# Changing a minibinder against a Nocardia YbaB/EbfC protein

The target is a nucleoid-associated protein of the YbaB/EbfC family from Nocardia. Its binding site is mostly helical, combining a long stretch near the N-terminus, a short piece of loop and a helical segment near the C-terminus.

Target sequence: MVITGEPARTDEMLLEQVDTLLMAFGVRRERMRELLDDLDRLRVEAVSDDGLVRVVVDADGAVVRTEVGAAALTGPSEALGAAFTEAAREAAAAARGRCAELLALLGSHVPVAGAEAALR

The binder has 63 residues, arranged as two helices joined by a loop.

Starting binder sequence: SMMESVEAFLESLGDLKRQAFDLLAQVSGSEEARRAHRRVEEAHDAGVRLAERAIPAVRRILA

Folding the sequences together gives this model.
Amino acid sequence: MVITGEPARTDEMLLEQVDTLLMAFGVRRERMRELLDDLDRLRVEAVSDDGLVRVVVDADGAVVRTEVGAAALTGPSEALGAAFTEAAREAAAAARGRCAELLALLGSHVPVAGAEAALR
Amino acid sequence: SMMESVEAFLESLGDLKRQAFDLLAQVSGSEEARRAHRRVEEAHDAGVRLAERAIPAVRRILA
């Protein structure tokens, strides 16, 4: 059996399907770009148990800001160093958790409620 | 786990490219097919370049 009416309309249908796939590339690329931007902007803070040292870290856990309360300066310097270490470690651990959450959104087909609806 | 997400992203780009090229192999018009091939390659390469930025960032976070 010879099928005679196929050629030109078939090309148009095929190219429309390719355009749909190109849109899917764009969606996946935009999600990755948003992830990278979120990682670049990520800031996580933690405070020592005594409330006197505040540390802010970036996604790598690198310290980008510290704030020391005046009351910390009246105590032993060793206590101040321990408070900084405590706050820095806590902030870095929290930042790692945030990064894991952001990366999990990259592969999700079902949005996490609230903030992730745009990932569809 | 974090690196698995980047790897899945790369696999999904490869899957999209394969599907697009399978469709384009059926297109009879050669100029239209060549233009669409270039668009698919460019889209795939753009996504791969983004993933290449993510890999070292994930490695630093995991270290």
């Amino acid at each position: 059996m010879v099928i005679t009416g196929e050629p030109a309309r078939t090309d148009e249908m095929l190219l429309e399907q390719v355009d749909t796939l190109l849109m899917a590339f764009g969606v996946r690329r935009e999600r990755m770009r948003e992830l990278l931007d979120d990682l670049d902007r990520l800031r996580v803070e933690a405070v020592s148990d005594d409330g006197l040292v505040r540390v802010v870290v970036d996604a790598d856990g690198a310290v980008v800001r510290t704030e020391v309360g005046a009351a910390a300066l009246t105590g032993p310097s060793e206590a101040l160093g321990a408070a900084f270490t405590e706050a820095a470690r806590e902030a870095a651990a929290a930042a790692r958790g945030r990064c894991a959450e952001l990366l999990a959104l990259l592969g999700s087909h079902v949005p996490v409620a609230g903030a992730e609806a745009a990932l569809r | 786990s974090m690196m698995e997400s980047v790897e899945a992203f790369l696999e999904s780009l490869g899957d999209l490219k394969r599907q697009a090229f399978d469709l384009l192999a059926q297109v009879s018009g050669s100029e239209e097919a060549r233009r669409a091939h270039r668009r698919v390659e460019e889209a795939h390469d753009a996504g791969v370049r983004l993933a290449e930025r993510a890999i070292p960032a994930v490695r630093r976070i995991l270290a």

All structures and outcomes here come from computation, and none was measured in an experiment. Each mutant is made from, and compared with, the best design so far, called the reference.

## 1. I61M

Relative to the starting reference, is the I61M mutant a tighter or a looser binder?

Prediction: Neither; modelled affinity is about the same. Near the end of binder helix 2, Ile61 rests against target Arg96 and Cys99, and its backbone hydrogen-bonds to Arg96. Methionine, also nonpolar, keeps both neighbours but loses the hydrogen bond. The change is not kept.

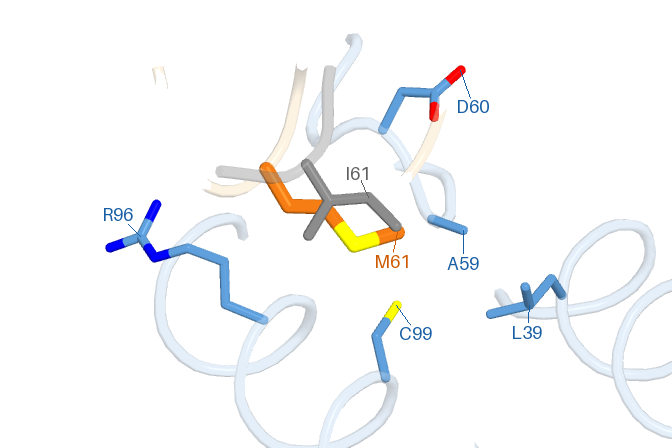
I61M near target Arg96 and Cys99, with the old side chain in gray, the new one in orange and target residues in blue. In every panel, a dashed line is a polar contact in that particular model; the description keeps to bonds found in a majority of the models.

## 2. R39E/H44Y

Is R39E/H44Y expected to increase affinity for the target?

Prediction: No; little difference is expected, and the reference stays. On binder helix 2, Glu39 replaces a salt bridge to target Asp19 with a pairing of like charges, while still touching target Leu22. Tyr44 meets target Phe25 as histidine did. Either the charge reversal costs little or the tyrosine offsets it.

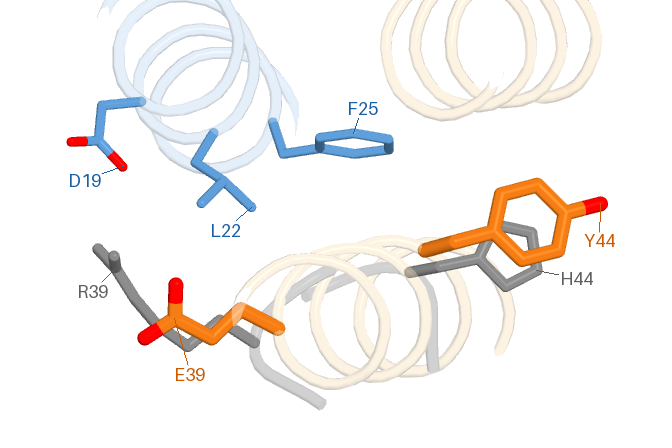
R39E/H44Y with target Asp19, Leu22 and Phe25.

## 3. L13W/A36M

If L13W/A36M went into the binder, would the complex be more or less stable?

Prediction: Less stable, so both changes are dropped. On binder helix 1, Leu13 lies against target Phe25, and tryptophan extends that contact to Arg28 and Arg29. On helix 2, Met36 presses on target Leu15 and Val18, which alanine only grazes. The added contacts do not explain the decline, and neither change can be singled out.

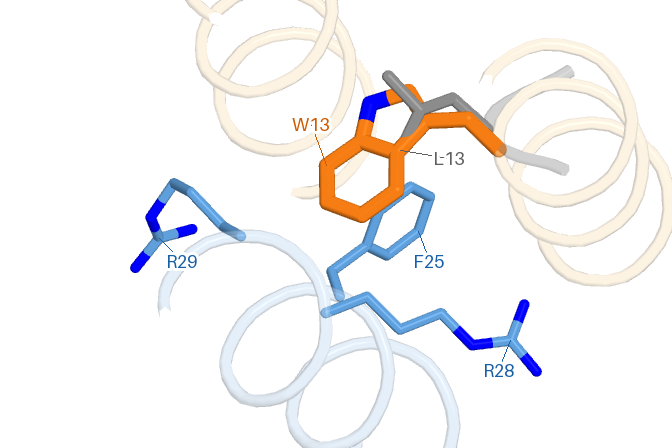
L13W beside target Phe25, Arg28 and Arg29.

## 4. A20I/R39Y

How would you characterise the impact of A20I/R39Y on the bound state?

Prediction: The bound state is destabilised, and the reference stands. In binder helix 1, Ala20 skims target Val18 and Leu21, whereas isoleucine engages both, plus Leu22. Binder Tyr39 retains target Leu22 but gives up the Asp19 salt bridge. Elsewhere, binder Ser28 loses its hydrogen bonds to target Asp11, and binder Val40 leaves target Phe25. These losses may outweigh the new packing.

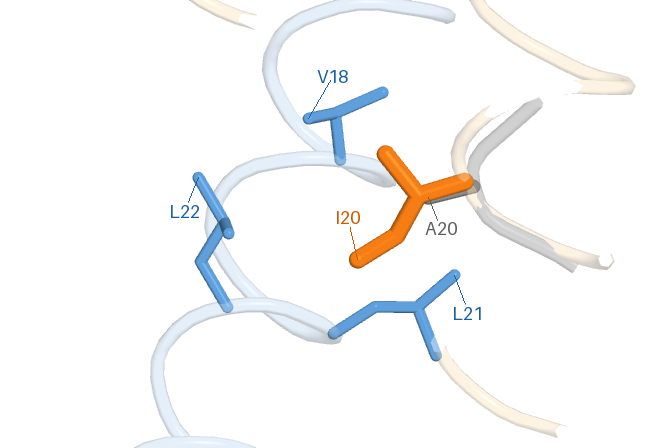
A20I with target Val18, Leu21 and Leu22.

## 5. Q19K

Is Q19K bad news for binding?

Prediction: No, the computed news is neutral. Gln19, on binder helix 1, only brushes target Leu21, and the longer lysine reaches Leu119 near the target's C-terminus instead. That contact appears to add little, and glutamine stays.

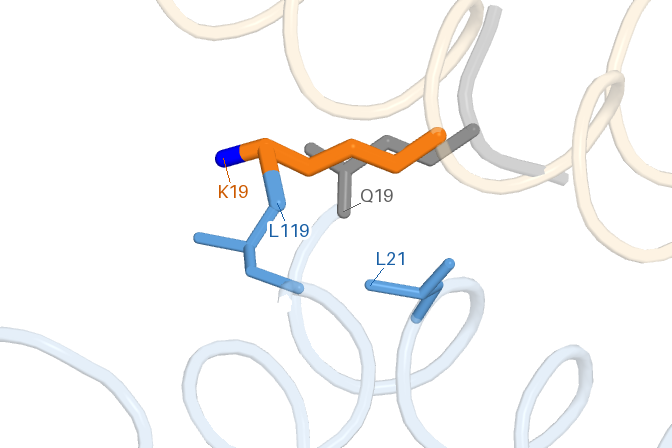
Q19K with target Leu21 and Leu119.

## 6. S12Y/H44M

True or false: with S12Y/H44M, the binder no longer binds as well as the reference.

Prediction: True, it is expected to bind less well, and the pair is discarded. Ser12 on binder helix 1 hydrogen-bonds to target Arg28; tyrosine lies against Arg28 and Phe25 without that bond. Binder Met44 loses histidine's contact with target Phe25, as does nearby Val40. Either change could be responsible, despite some new packing elsewhere.

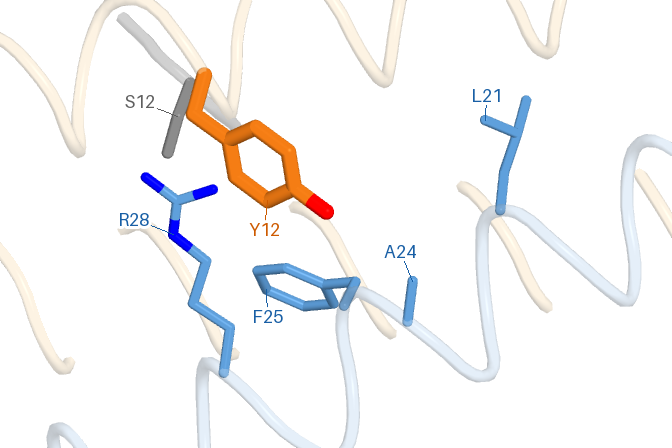
S12Y near target Leu21, Ala24, Phe25 and Arg28.

## 7. S5E

Relative to the reference, is the S5E mutant a tighter or a looser binder?

Prediction: Neither; computed affinity roughly matches the reference, which is retained. Early in binder helix 1, Ser5 touches target Leu103 and hydrogen-bonds to its backbone. Glutamate loses the bond but contacts both Leu103 and Ala104, possibly an even trade.

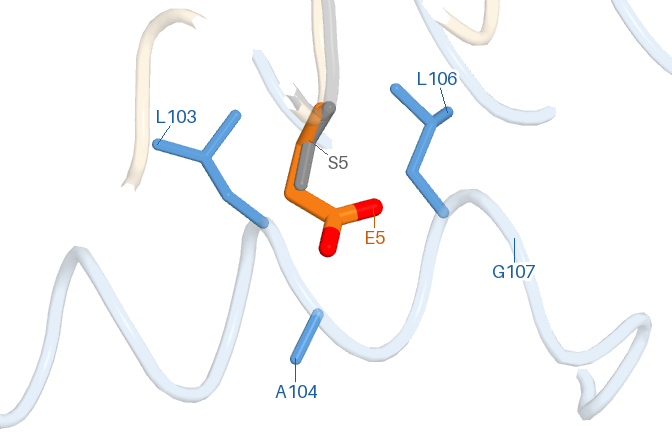
S5E near target Leu103, Ala104 and Leu106.

## 8. L16F

Is L16F expected to increase the binder's affinity?

Prediction: No; about the same affinity is expected. Midway along binder helix 1, Leu16 covers target Ala24 and Phe25, while phenylalanine covers Leu21, Leu22 and Phe25. Binder Phe9 gains contact with target Phe25, but binder Val40, Ala43 and His44 lose it. The ring seems merely to redistribute packing, and leucine stays.

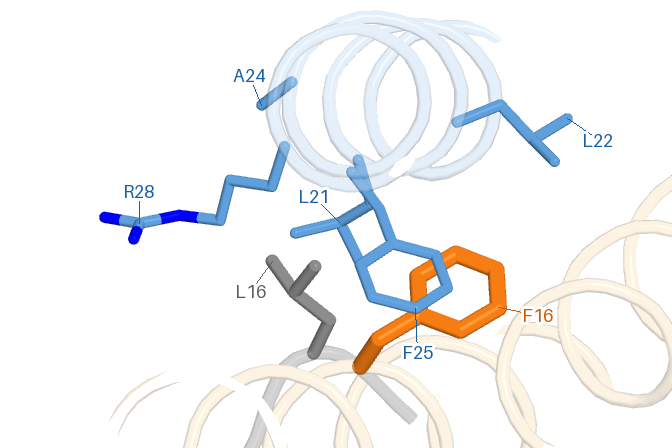
L16F among target Leu21, Leu22, Ala24 and Phe25.

## 9. S28T

With S28T in the binder, would the complex be more or less stable?

Prediction: About equally stable. Ser28, in the binder's loop, hydrogen-bonds to target Asp11 through both backbone and side chain. Threonine also carries a hydroxyl and preserves this arrangement, which probably explains the tie. Serine is retained.

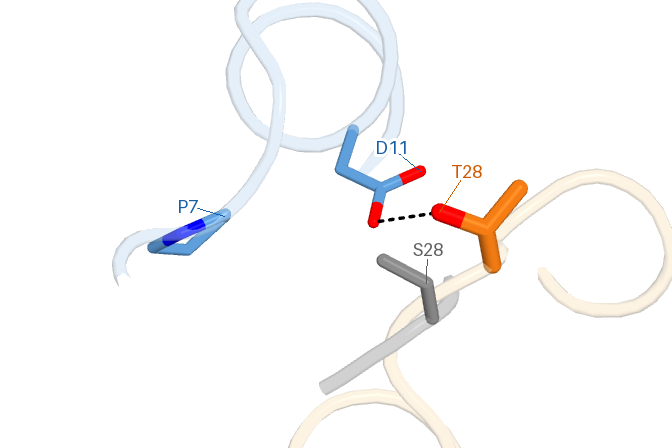
S28T with target Pro7 and Asp11.

## 10. A54Y

What does A54Y do to the bound state?

Prediction: It destabilises the bound state and is not kept. Ala54 on binder helix 2 sits against target Met32. Tyrosine meets target Leu36 instead, and binder Arg53 loses its own contact with that leucine. The space beside Met32 may suit a methyl group better than a bulky ring.

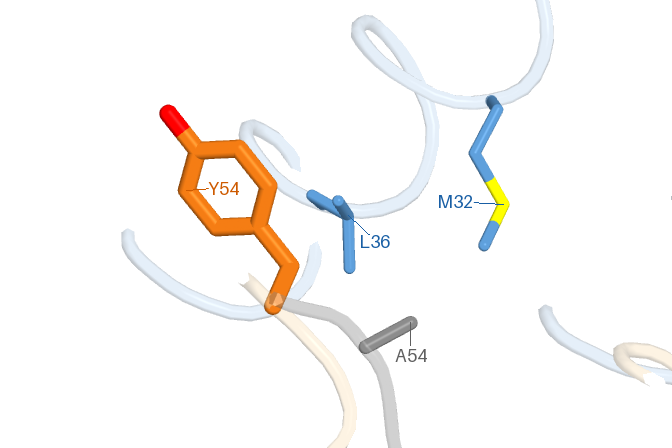
A54Y with target Met32 and Leu36.

## 11. S5H

Is S5H bad news for binding?

Prediction: No, good news: predicted binding rises, and this mutant becomes the reference. Binder His5 gives up serine's hydrogen bond to the backbone of target Leu103 and lies against Leu103 and Ala104. Glutamate reaches the same residues without benefit, so the contacts alone do not explain the gain. A flat, largely uncharged ring may suit this nonpolar patch better than a carboxylate.

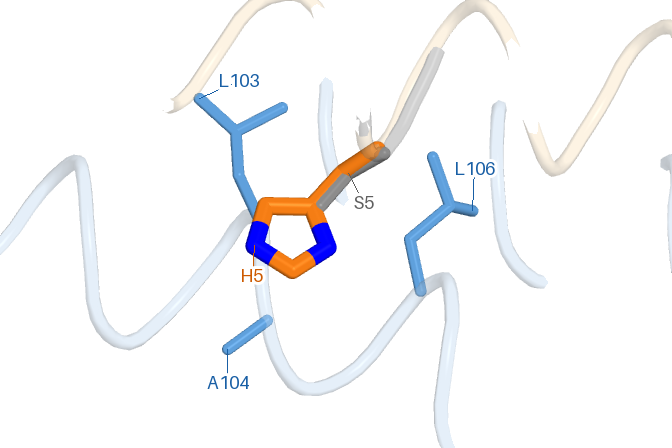
S5H beside target Leu103, Ala104 and Leu106.

## 12. A20R/V27R

True or false: with A20R/V27R, the binder no longer binds as well as the reference.

Prediction: True, modelled binding is far weaker, and the pair is rejected. Val27 in the binder's loop nestles against target Asp11, Leu14 and Leu15, while Ala20 lies at the edge of target Val18 and Leu21. Neither arginine finds a lasting partner. The binder shifts, and its His5 loses target Leu103 and Ala104. Long, charged side chains probably fit this largely hydrophobic stretch poorly, though their separate effects are unknown.

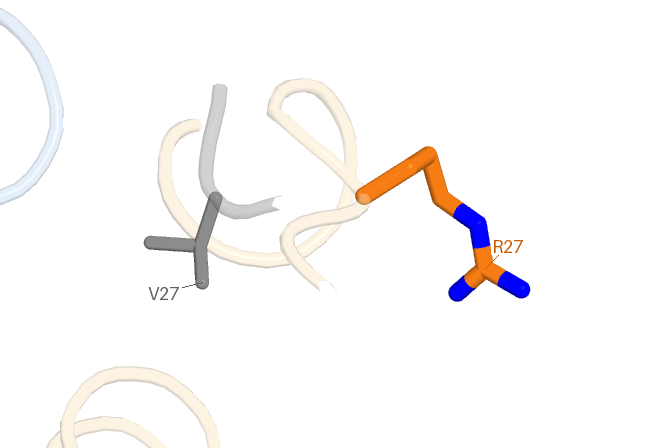
V27R, with the reference binder superimposed on the mutant.

## 13. V6I/P56E

Relative to the reference, is the V6I/P56E mutant a tighter or a looser binder?

Prediction: Tighter, as modelled, and both changes join S5H in the reference. On binder helix 1, Val6 scarcely reaches target Leu103, whereas isoleucine, one carbon larger, settles against it. Position 56 makes no consistent target contact before or after, but replacing proline may steady helix 2. Both explanations are plausible, and no mutant separates them.

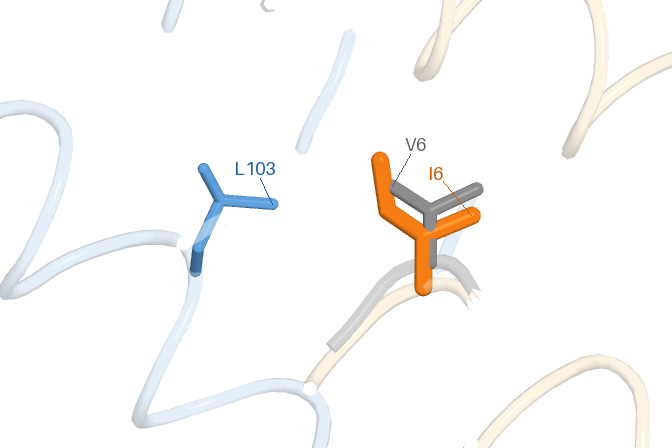
V6I beside target Leu103.

## 14. L13Y/I61Y

Is L13Y/I61Y expected to increase affinity for the target?

Prediction: No; a large decrease is expected, and neither change is kept. Binder Tyr13 retains target Phe25 and Arg28 and adds a hydrogen bond to the Phe25 backbone. Binder Tyr61 spreads beyond target Cys99 to Leu39, Ala59 and Asp60. Meanwhile, binder Met2, His5 and Ile6 lose target Ala100, Ala104 and Leu103, respectively. Accommodating the rings may pull the start of helix 1 out of place.

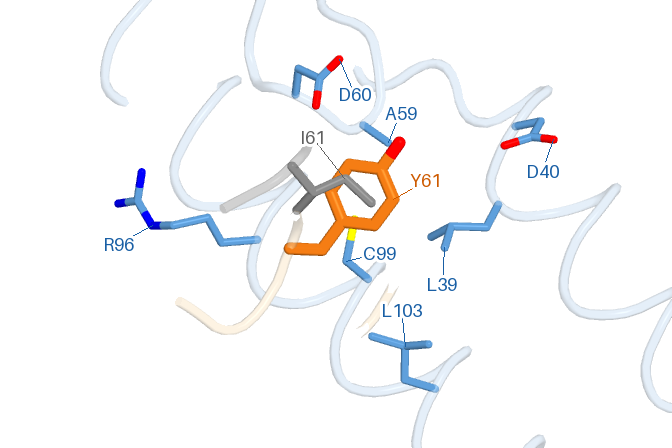
I61Y among target Leu39, Ala59, Asp60 and Cys99.

## 15. R60Q

If R60Q went into the binder, would the complex be more or less stable?

Prediction: About equally stable, so arginine stays. Late in binder helix 2, Arg60 forms a salt bridge with Asp60 in the target's loop, which glutamine hardly reaches. The bridge seems to contribute little, perhaps because water competes for both charges.

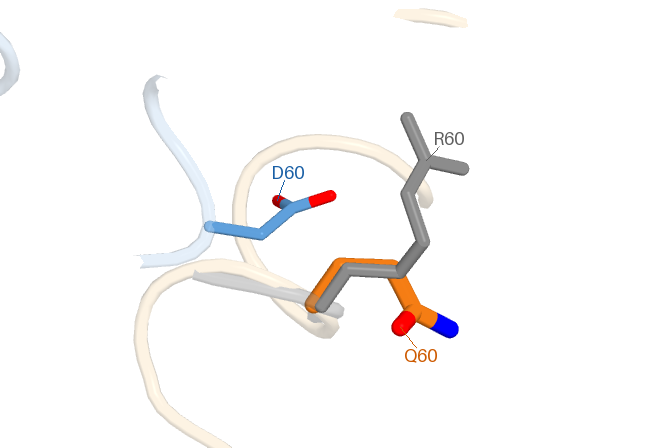
R60Q opposite target Asp60.

## 16. A8Q/E32W

How would you characterise the impact of A8Q/E32W on the bound state?

Prediction: The bound state is essentially unaltered, and the reference stands. Position 8 of binder helix 1 has no lasting target contact as either residue. On helix 2, Trp32 keeps glutamate's contact with target Leu15 and adds Glu6 and Pro7. Covering this edge of the site brings no evident benefit.

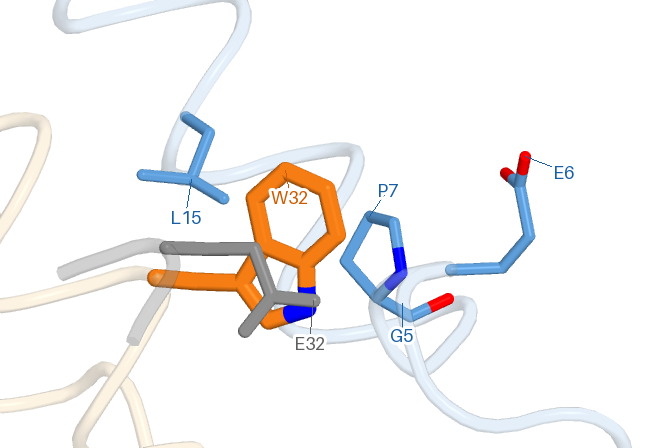
E32W with target Glu6, Pro7 and Leu15.

## 17. A20W

Does A20W spell trouble for binding?

Prediction: No, expected binding is about level, and alanine stays. Binder Trp20 lies across target Leu14, Val18 and Leu21, well beyond alanine's reach. However, binder Leu23 and Leu24 lose target Val18, and binder Gln26 loses target Leu14. The ring appears to take over packing that its neighbours already supply.

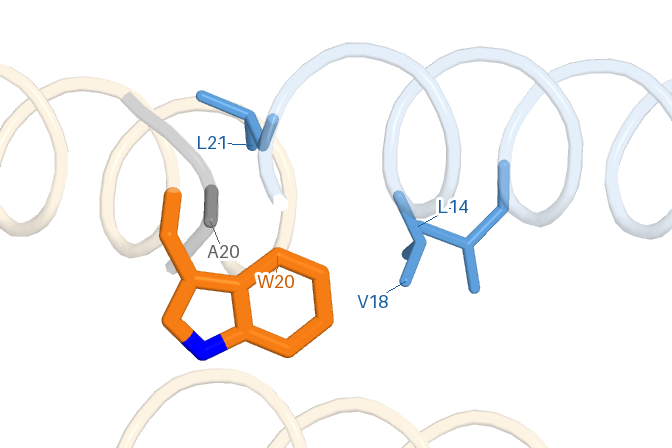
A20W with target Leu14, Val18 and Leu21.

## 18. L16I/Q26E

True or false: with L16I/Q26E, the binder no longer binds as well as the reference.

Prediction: False; it is predicted to bind about as well. Binder Ile16 keeps leucine's contacts with target Ala24, Phe25 and Arg28 and adds Leu21. At the end of helix 1, Glu26 touches target Leu14 as glutamine does. Both changes roughly preserve size, and neither is carried forward.

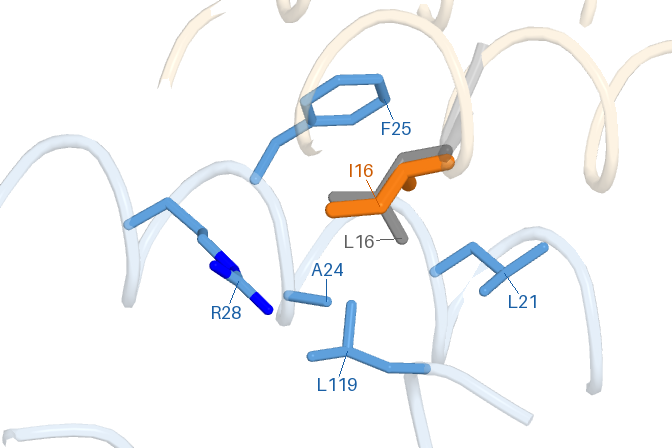
L16I among target Leu21, Ala24, Phe25 and Arg28.

## 19. A51E

Relative to the reference, is the A51E mutant a tighter or a looser binder?

Prediction: Looser, as computed, so alanine stays. Either residue at this position on binder helix 2 only grazes target Met32, so the contacts do not account for the decline. One possibility is a cost for placing charge in nonpolar surroundings.

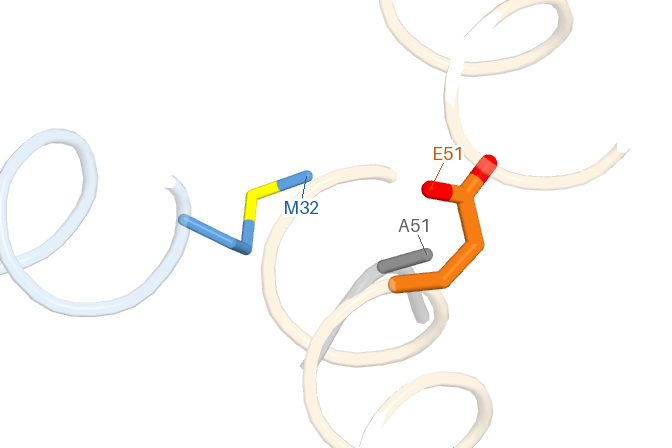
A51E near target Met32.

## The final design

The best design overall is S5H/V6I/P56E. It is predicted to bind far better than the starting design, and its interface is modelled with confidence.

Final binder sequence: SMMEHIEAFLESLGDLKRQAFDLLAQVSGSEEARRAHRRVEEAHDAGVRLAERAIEAVRRILA

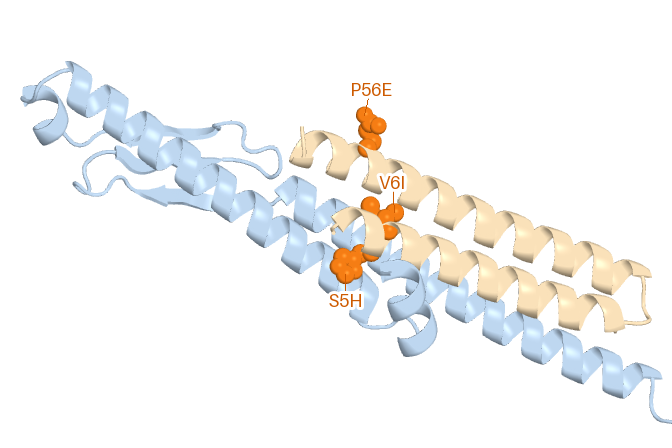
The final complex, with the target in pale blue, the binder in pale orange and the S5H/V6I/P56E side chains as orange spheres.

## What this target wants from a binder

The predictions favor a long, mostly hydrophobic contact surface. At one end, binder Met2, His5, Ile6, Val58 and Ile61 cover the target patch from Cys99 to Ala104. Histidine is preferred to serine or glutamate at position 5, and Ile6 is favored together with glutamate in place of Pro56.

In the middle, binder Phe9, Leu13, Leu16, Val40 and Leu50 supply nonpolar packing around target Phe25 and Met32, while binder Ser12 hydrogen-bonds to target Arg28. Alanine suits binder positions 51 and 54. At the other end, the predictions favor keeping nonpolar Val27 against target Leu14 and Leu15, with serine or threonine at binder position 28 bonding to target Asp11. The salt bridges from binder Arg39 and Arg60 appear less important.

The predictions disfavor tyrosine at binder position 54, glutamate at 51 and, strongly, arginines at 20 and 27 together. Large aromatics at 12 or 13, tyrosine at 61 and A20I/R39Y also warrant caution, although that evidence comes only from paired changes. Extra bulk is not favored where it displaces contacts the binder already makes.